# Shaping an antibody against an NrdH-like glutaredoxin

The target is an NrdH-like glutaredoxin, possibly one domain of it: MLYEPLMTVYTKPADAVPVCQQCNATKRKLDQLQKDGKLAMYVSIDVTDPANAHVLEMLEARGVRQTPYVIVTQEKGGEGTTELDAWGGYIPDKLVEWAR

The starting binder is an antibody Fv: VH: QVQLQQSDAELVKPGASVKISCKASGYTFTDYEMHWAKQKPEQGLEWIGYIDPDDGKTKYNEKFKGKATLTADKSSSTAYMQLNSLTSEDSAVYFCKRQGLRHWGQGTTLTVSS VL: DIQMTQSPASLSVSVGETVTITCRASENIYIFLAWYQQKQGKSPQLLVYAAYGLADGVPSRFSGSGSGTQYSLKINSLQSEDFGSYYCQHKWKGPTTFGGGTRLEIK

Backbone model:
Amino acid sequence: MLYEPLMTVYTKPADAVPVCQQCNATKRKLDQLQKDGKLAMYVSIDVTDPANAHVLEMLEARGVRQTPYVIVTQEKGGEGTTELDAWGGYIPDKLVEWAR
Amino acid sequence: QVQLQQSDAELVKPGASVKISCKASGYTFTDYEMHWAKQKPEQGLEWIGYIDPDDGKTKYNEKFKGKATLTADKSSSTAYMQLNSLTSEDSAVYFCKRQGLRHWGQGTTLTVSS
Amino acid sequence: DIQMTQSPASLSVSVGETVTITCRASENIYIFLAWYQQKQGKSPQLLVYAAYGLADGVPSRFSGSGSGTQYSLKINSLQSEDFGSYYCQHKWKGPTTFGGGTRLEIK
């Protein structure tokens, strides 16, 4: 059974100091995929926002030290949600793979 | 594009059964679960259960076990929900919803009246 | 099963006001929560997915937030077309239950 996967991108904002070039590249690629009609949805979560403190705890528990970090999940309907993939950094081939 | 067309409103007597249909188009029917939800007037939505149209597997909210039976017909790309032993508490709008976030049927109003 | 508690049940507000609707889950749902808008006599329409993501075509005056067990939908500068009912639904594990809803009415 095919389910719609969701990419959640843990990222710094475009105006971060120091700049996160890979964060910006990842968001630009995802925005381009959306503009081209190849990606319906993704979620971007600002790791520098104090309201997202739980995010930093989760990333630290996974051993993630830098942004961007991408987690791919799939809603299984009544069975809930599972993780399919995850990676750190800008990896355009994975973005294209999951955008399908 | 994706469409879920539900059967027309039903007016039935207590104790009867009804079968509501949801015809899918614009996608591969067997690729996605079909979910059902109940909404009484002026009240919230309740999840009833789902069916996997590929193999016929179902899962139900415990509240609806024995009340609802979900089936699917691959050849007509149509999901069905049968509601048994109807009472006035079953009067509601019933929605089918394809797995995912966006695709709902238009709703079927069921009125159970003596 | 995970229970979703949504508040307020109803709210009377004027155009231009800012509104916040909340959902509390009985256990951690890890951002897997959707918000829906429902107009009278229509099916629900997706507003927000994964607690934060705006669905295609949803105005930027809508925003979602939250983590763990606490989630919110905020509507800045309410417009006349925003009146209706709002529901949350968790998507974390089965059964994927809904909040009780919030009726947003013109004051």

The site spans the target's N-terminus (Met1 to Glu4), a strand surface including Leu6, Met41, Val43 and Ile45, and the stretch from Thr73 to Thr81, which loops through Gly77 and Gly78. Antibody residues are marked HC (heavy chain) or LC (light chain) and numbered sequentially along each chain. Unmarked residues belong to the target.

Every structure and binding outcome here is computed, not measured. Each candidate is compared with the baseline, the best design so far, and its replacements carry forward only if it becomes the new baseline.

## Around the target's glycine loop

Problem: What happens when LC glycine 94 goes to serine and LC threonine 96 to serine, both in CDR-L3?

Solution: Predicted affinity holds about level. LC Ser94 hydrogen-bonds to the Gly78 backbone, as the glycine did, and adds packing there. LC position 96 loses only a faint contact, while HC Tyr50 loses its hydrogen bond to Glu79.

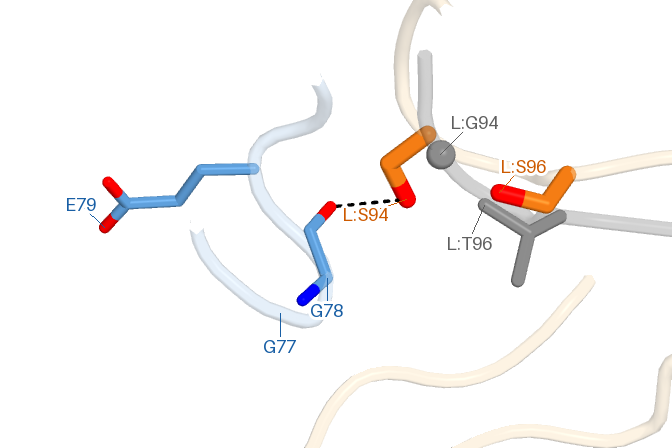
LC glycine 94 and threonine 96 to serine near Gly77, Gly78 and Glu79, with old side chains gray, new ones orange and target residues blue. Here and below, any dashes link polar atoms that lie close in one sampled model; a bond that most other predictions lack is treated as absent in the text.

Problem: How about HC aspartate 52 to threonine with LC glycine 94 to arginine?

Solution: Predicted affinity falls. HC Thr52 settles against Met1, but LC Arg94 rests on Gly78 without the old backbone hydrogen bond. HC His35 and HC Tyr50 also lose loop contacts, suggesting that arginine disturbs this region.

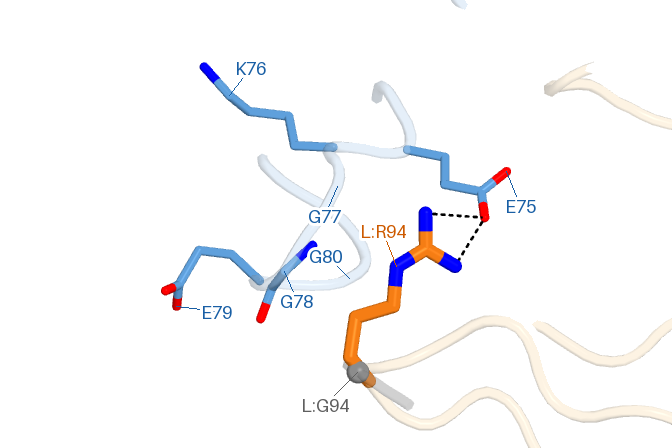
LC glycine 94 to arginine beside Glu75 through Gly80.

Problem: What follows from HC tyrosine 32 to glutamate and HC lysine 59 to asparagine?

Solution: Predicted affinity barely moves. HC position 32 gives up marginal contacts with Met1 and Glu4. In CDR-H2, HC Asn59 hydrogen-bonds to Glu79 in place of a salt bridge, so that charge pair appears dispensable.

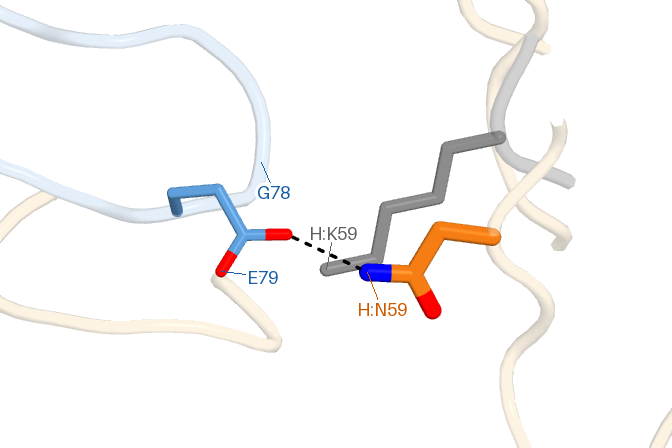
HC lysine 59 to asparagine near Gly78 and Glu79.

## The light chain and the strands

Problem: What do HC arginine 102 to proline and LC tyrosine 52 to glutamate do?

Solution: The candidate is expected to bind about as well. HC Arg102 only grazed Met41. LC Glu52 loses the tyrosine's packing on Ile45 and hydrogen bond to Asn52, but new contacts from LC Tyr49 and LC Asp56 to Tyr3 may compensate.

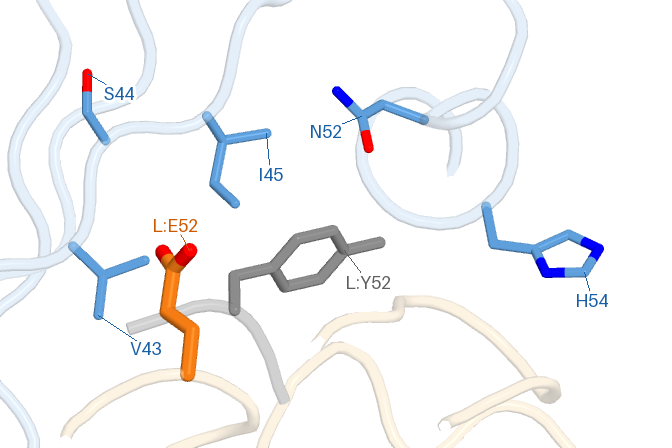
LC tyrosine 52 to glutamate near Val43, Ile45 and Asn52.

Problem: How does HC aspartate 31 to valine fare with LC glycine 53 to phenylalanine?

Solution: It is less likely to bind, by the model. The original residues lie lightly against Met1 and Leu2, and against Val43, respectively. The candidate has no reliable pose, so contacts cannot explain the result.

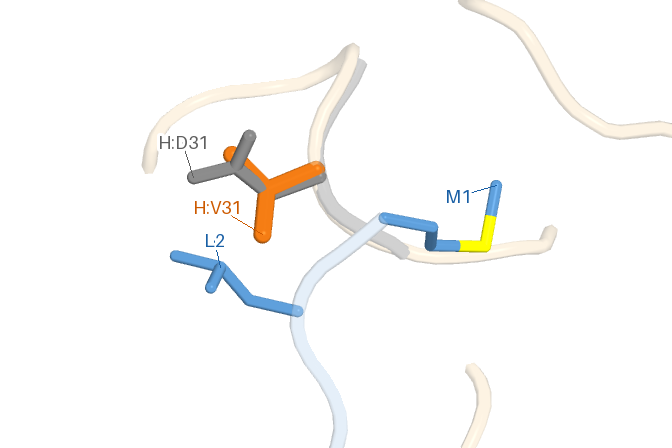
HC aspartate 31 to valine beside Met1 and Leu2, with the variant laid onto the earlier pose.

Problem: And LC glycine 53 to tryptophan with LC tryptophan 92 to leucine?

Solution: Predicted affinity decreases. LC Leu92 keeps the backbone hydrogen bond to Thr81. LC Trp53 reaches Met41, but nearby LC Tyr49 loses its hold on Tyr42 and Val43. Both candidates with a ring at LC position 53 do worse, hinting at crowding, though neither isolates that replacement.

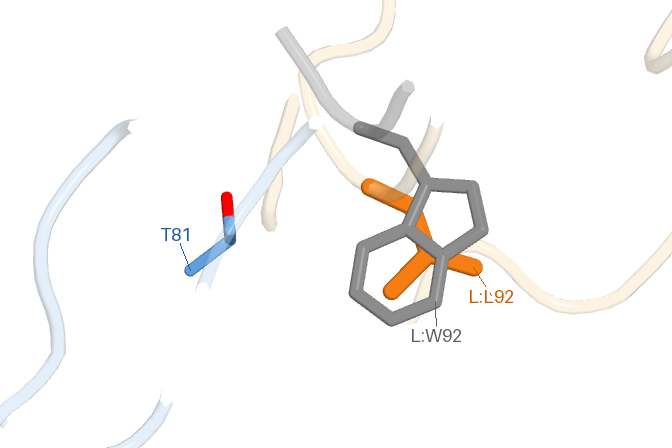
LC tryptophan 92 to leucine beside Thr81.

Problem: What comes of HC histidine 35 to methionine and LC phenylalanine 32 to histidine?

Solution: Predicted affinity rises, making this the baseline. HC Met35 gives up the contact with Gly77, LC His32 keeps a ring against Thr73 and Thr81, and LC Ala50 now meets Val43. A polar ring may suit those threonines, but the contacts do not clearly explain the gain.

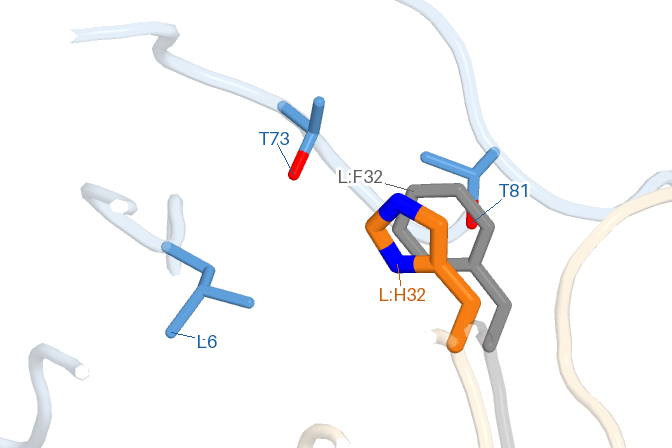
LC phenylalanine 32 to histidine near Leu6, Thr73 and Thr81.

Problem: What about HC glutamine 99 to asparagine with LC histidine 32 to lysine?

Solution: This is expected to be a weaker binder. The shorter HC Asn99 no longer sits firmly on Gly77. LC Lys32 keeps both threonine contacts and adds a hydrogen bond to Thr73, yet neighbouring contacts with Met41, Tyr42 and Val43 are lost. A flexible chain may support this surface less well than a ring.

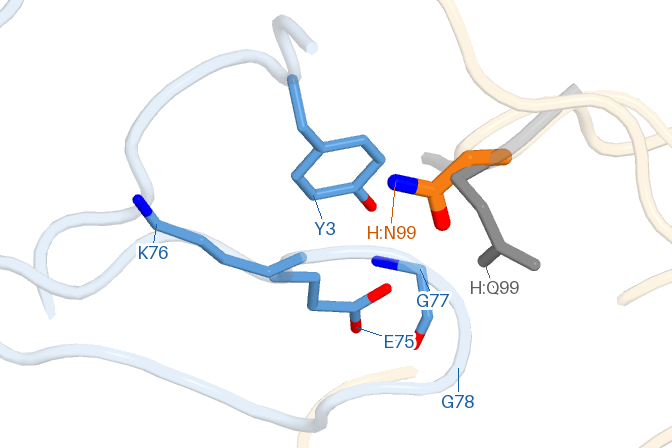
HC glutamine 99 to asparagine near Tyr3, Glu75 and Gly77.

## CDR-H3 and the surrounding loops

Problem: What results from HC aspartate 54 to glutamate, HC arginine 98 to serine and HC glycine 100 to alanine?

Solution: Predicted affinity is essentially unchanged. HC positions 54 and 98 have no lasting target contact before or after. HC Ala100 meets Tyr3, but the pose shifts, trading contacts with Leu6, Met41 and Tyr42 for one with Val43.

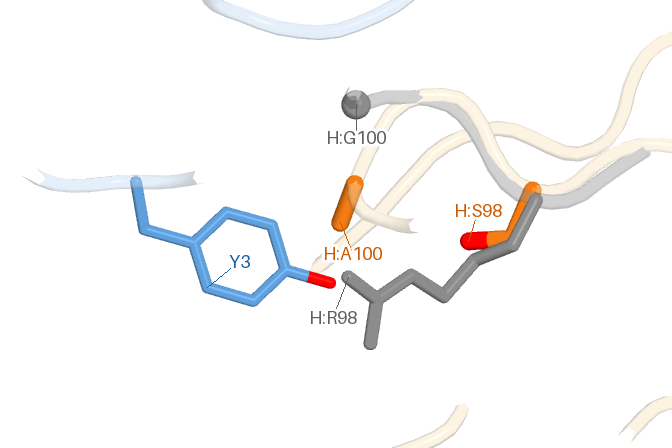
HC glycine 100 to alanine and HC arginine 98 to serine, with Tyr3 drawn and the old binder laid onto the new pose.

Problem: Where do HC aspartate 54 to arginine and LC tyrosine 49 to phenylalanine lead?

Solution: Predicted affinity stays much the same. HC Arg54 gains a contact with Met1. In the framework, LC Phe49 loses the hydrogen bond to Tyr42 and the Val43 contact but packs against Leu6, Met41 and Tyr42. The ring may matter more than its hydroxyl.

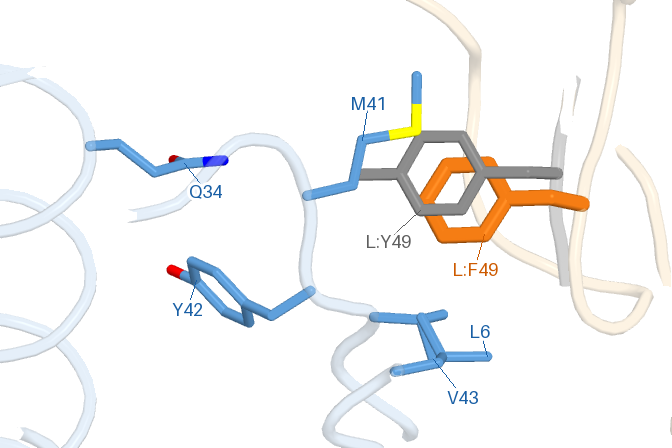
LC tyrosine 49 to phenylalanine among Leu6, Met41, Tyr42 and Val43.

Problem: What happens with HC glycine 100 to tyrosine and LC glycine 94 to isoleucine?

Solution: The candidate is more likely to bind, by the model, and becomes the baseline. HC Tyr100 only brushes Leu2, Glu4 and Glu75. LC Ile94 trades a backbone hydrogen bond to Glu79 for packing on Gly78, while HC Tyr50 and HC Lys59 also close on the loop. Glycines leave backbone exposed, which a compact hydrophobic side chain may cover well, though either replacement could be responsible.

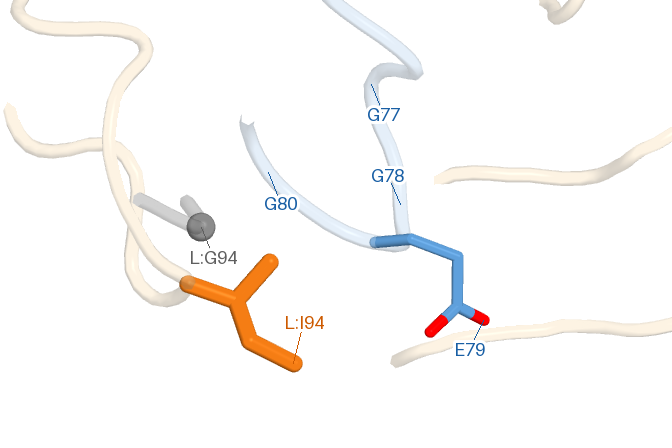
LC glycine 94 to isoleucine beside Gly77 through Gly80.

Problem: How do HC tyrosine 32 to glutamate and LC tyrosine 52 to serine play out?

Solution: Predicted affinity falls. In this baseline HC Tyr32 lies against Leu2, a contact glutamate abandons, which may be why a previously tolerated replacement could now hurt. LC Ser52 also loses the ring's packing on Val43 and Ile45, so both ends of the site shed hydrophobic contact.

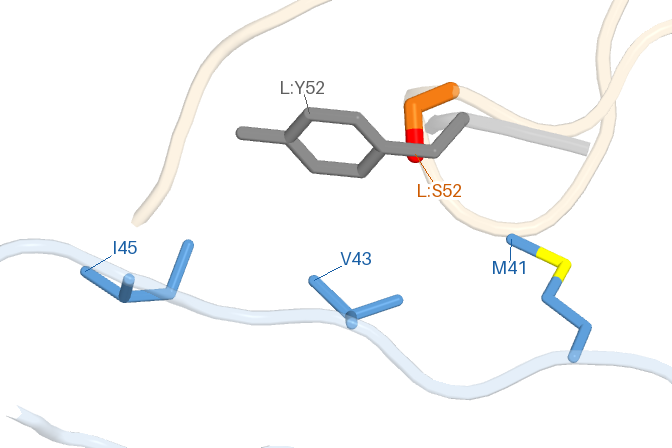
LC tyrosine 52 to serine near Met41, Val43 and Ile45.

Problem: What about returning HC methionine 35 to histidine, alongside HC glutamine 99 to isoleucine?

Solution: Predicted affinity increases, and both replacements enter the baseline. HC His35 just reaches Gly77, while HC Ile99 packs against Glu75, which glutamine only skimmed. HC Tyr100 now rests on Glu4 and hydrogen-bonds to its backbone. The branched isoleucine may help seat CDR-H3.

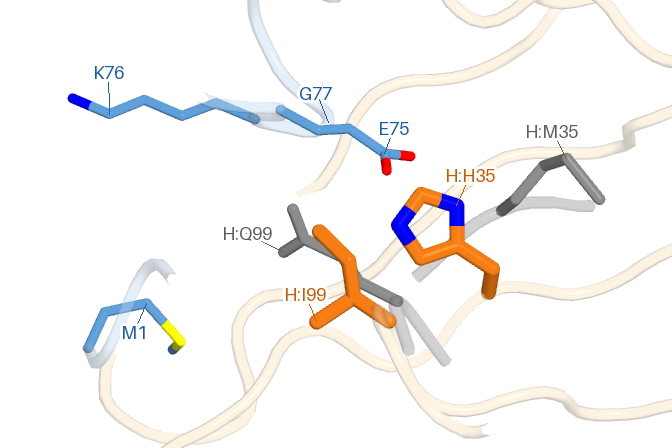
HC glutamine 99 to isoleucine and HC methionine 35 to histidine near Glu75, Lys76 and Gly77.

Problem: What follows from HC tyrosine 100 to glutamine and LC lysine 91 to serine?

Solution: The model expects a weaker binder. HC Gln100 touches Met41 but loses the packing on Tyr3 and Glu4 and the hydrogen bonds to the Glu4 and Glu75 backbones. LC Ser91, short and uncharged, cannot keep the salt bridge to Glu75. Either loss could account for the drop.

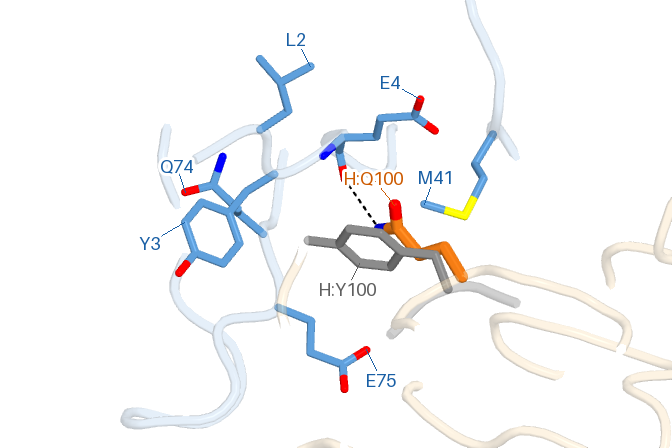
HC tyrosine 100 to glutamine near Tyr3, Glu4, Met41 and Glu75.

## The N-terminus and the strand surface

Problem: What do HC aspartate 52 to glutamate, LC histidine 32 to tyrosine and LC tyrosine 52 to arginine do together?

Solution: This is expected to be a stronger binder, and it becomes the baseline. HC Glu52 stays on Met1, joined by HC Pro53 and HC Asp54. The larger LC Tyr32 adds Leu6 to its threonine contacts. LC Arg52 loses the hydrogen bond to Asn52 but still covers Val43 and Ile45, probably with its long aliphatic stem. Credit cannot be divided among the three.

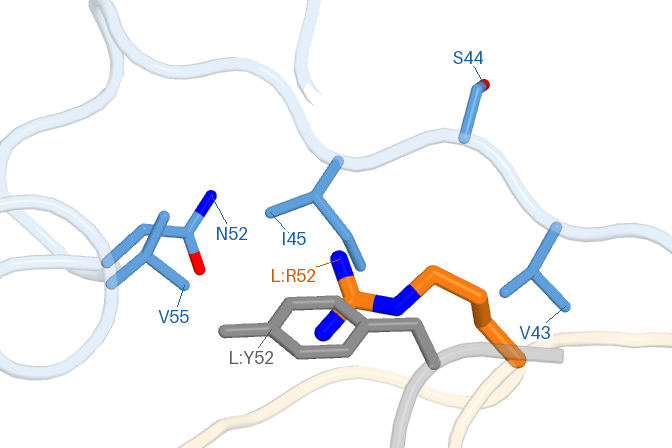
LC tyrosine 52 to arginine near Val43, Ile45 and Asn52.

Problem: How about HC glutamate 52 to leucine, LC arginine 52 to histidine and LC lysine 91 to phenylalanine?

Solution: Predicted affinity falls sharply. The original residues contact Met1, the Val43 and Ile45 patch, and Glu75 and Thr81, respectively. No dependable pose emerges, so the cause is uncertain, but phenylalanine, like serine, cannot pair with the charge of Glu75.

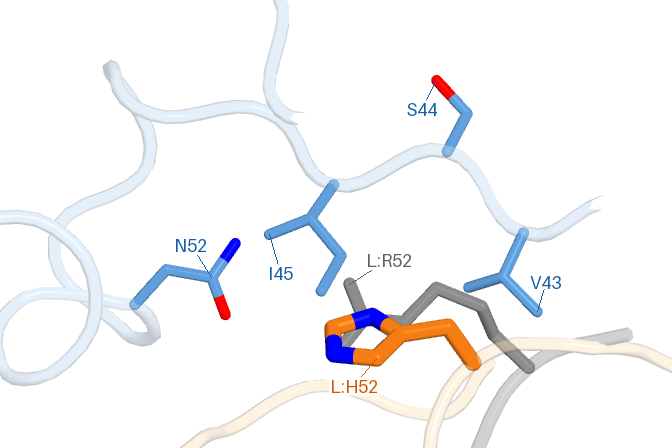
LC arginine 52 to histidine near Val43, Ile45 and Asn52.

Problem: What comes of HC tyrosine 32 to leucine and HC glutamate 33 to tyrosine, both in CDR-H1?

Solution: Predicted affinity decreases greatly. HC Leu32 leaves Leu2. HC Glu33 linked Tyr3 and the Gly77 backbone through hydrogen bonds, whereas HC Tyr33 simply leans on Lys76. HC Asp31 and HC Glu52 also release Leu2 and Met1, suggesting that the grip on the N-terminus unravels.

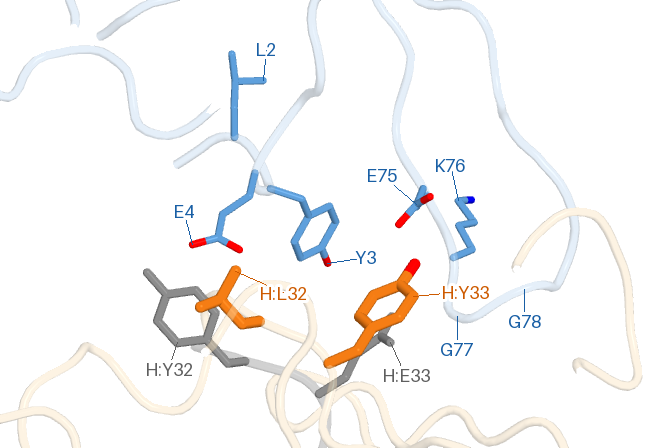
HC glutamate 33 to tyrosine and HC tyrosine 32 to leucine near Leu2, Tyr3, Lys76 and Gly77.

## The whole interface

The best design has a confidently modelled interface and is expected to be a far stronger binder than the start. Its replacements are HC Glu52, HC Ile99, HC Tyr100, LC Tyr32, LC Arg52 and LC Ile94.

Its sequence is: VH: QVQLQQSDAELVKPGASVKISCKASGYTFTDYEMHWAKQKPEQGLEWIGYIEPDDGKTKYNEKFKGKATLTADKSSSTAYMQLNSLTSEDSAVYFCKRIYLRHWGQGTTLTVSS VL: DIQMTQSPASLSVSVGETVTITCRASENIYIYLAWYQQKQGKSPQLLVYAARGLADGVPSRFSGSGSGTQYSLKINSLQSEDFGSYYCQHKWKIPTTFGGGTRLEIK

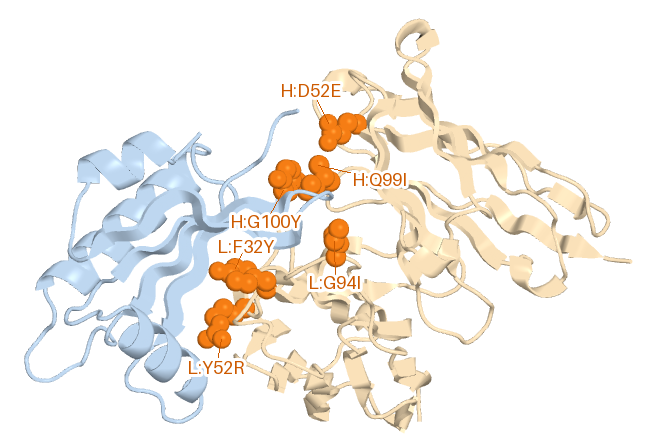
The final complex, with the target pale blue, the binder pale orange and side chains that differ from the start as orange spheres.

Because replacements come in groups, preferences at single positions are inferences. At the target's N-terminus, the predictions favor a ring at HC position 32 against Leu2, a hydrogen-bonding HC Glu33 at Tyr3, and HC Tyr100 spanning Glu4 and Glu75. Around Glu75 and the glycine loop, they favor the positive charge of LC Lys91 and branched hydrophobic side chains at HC position 99 and LC position 94. Across the strands, they favor rings at LC positions 32 and 49, and tyrosine or arginine at LC position 52 to cover Val43 and Ile45.

The predictions argue against bulky rings at LC position 53, arginine at LC position 94, removing the salt bridge to Glu75, and disturbing HC Tyr32 and HC Glu33 together.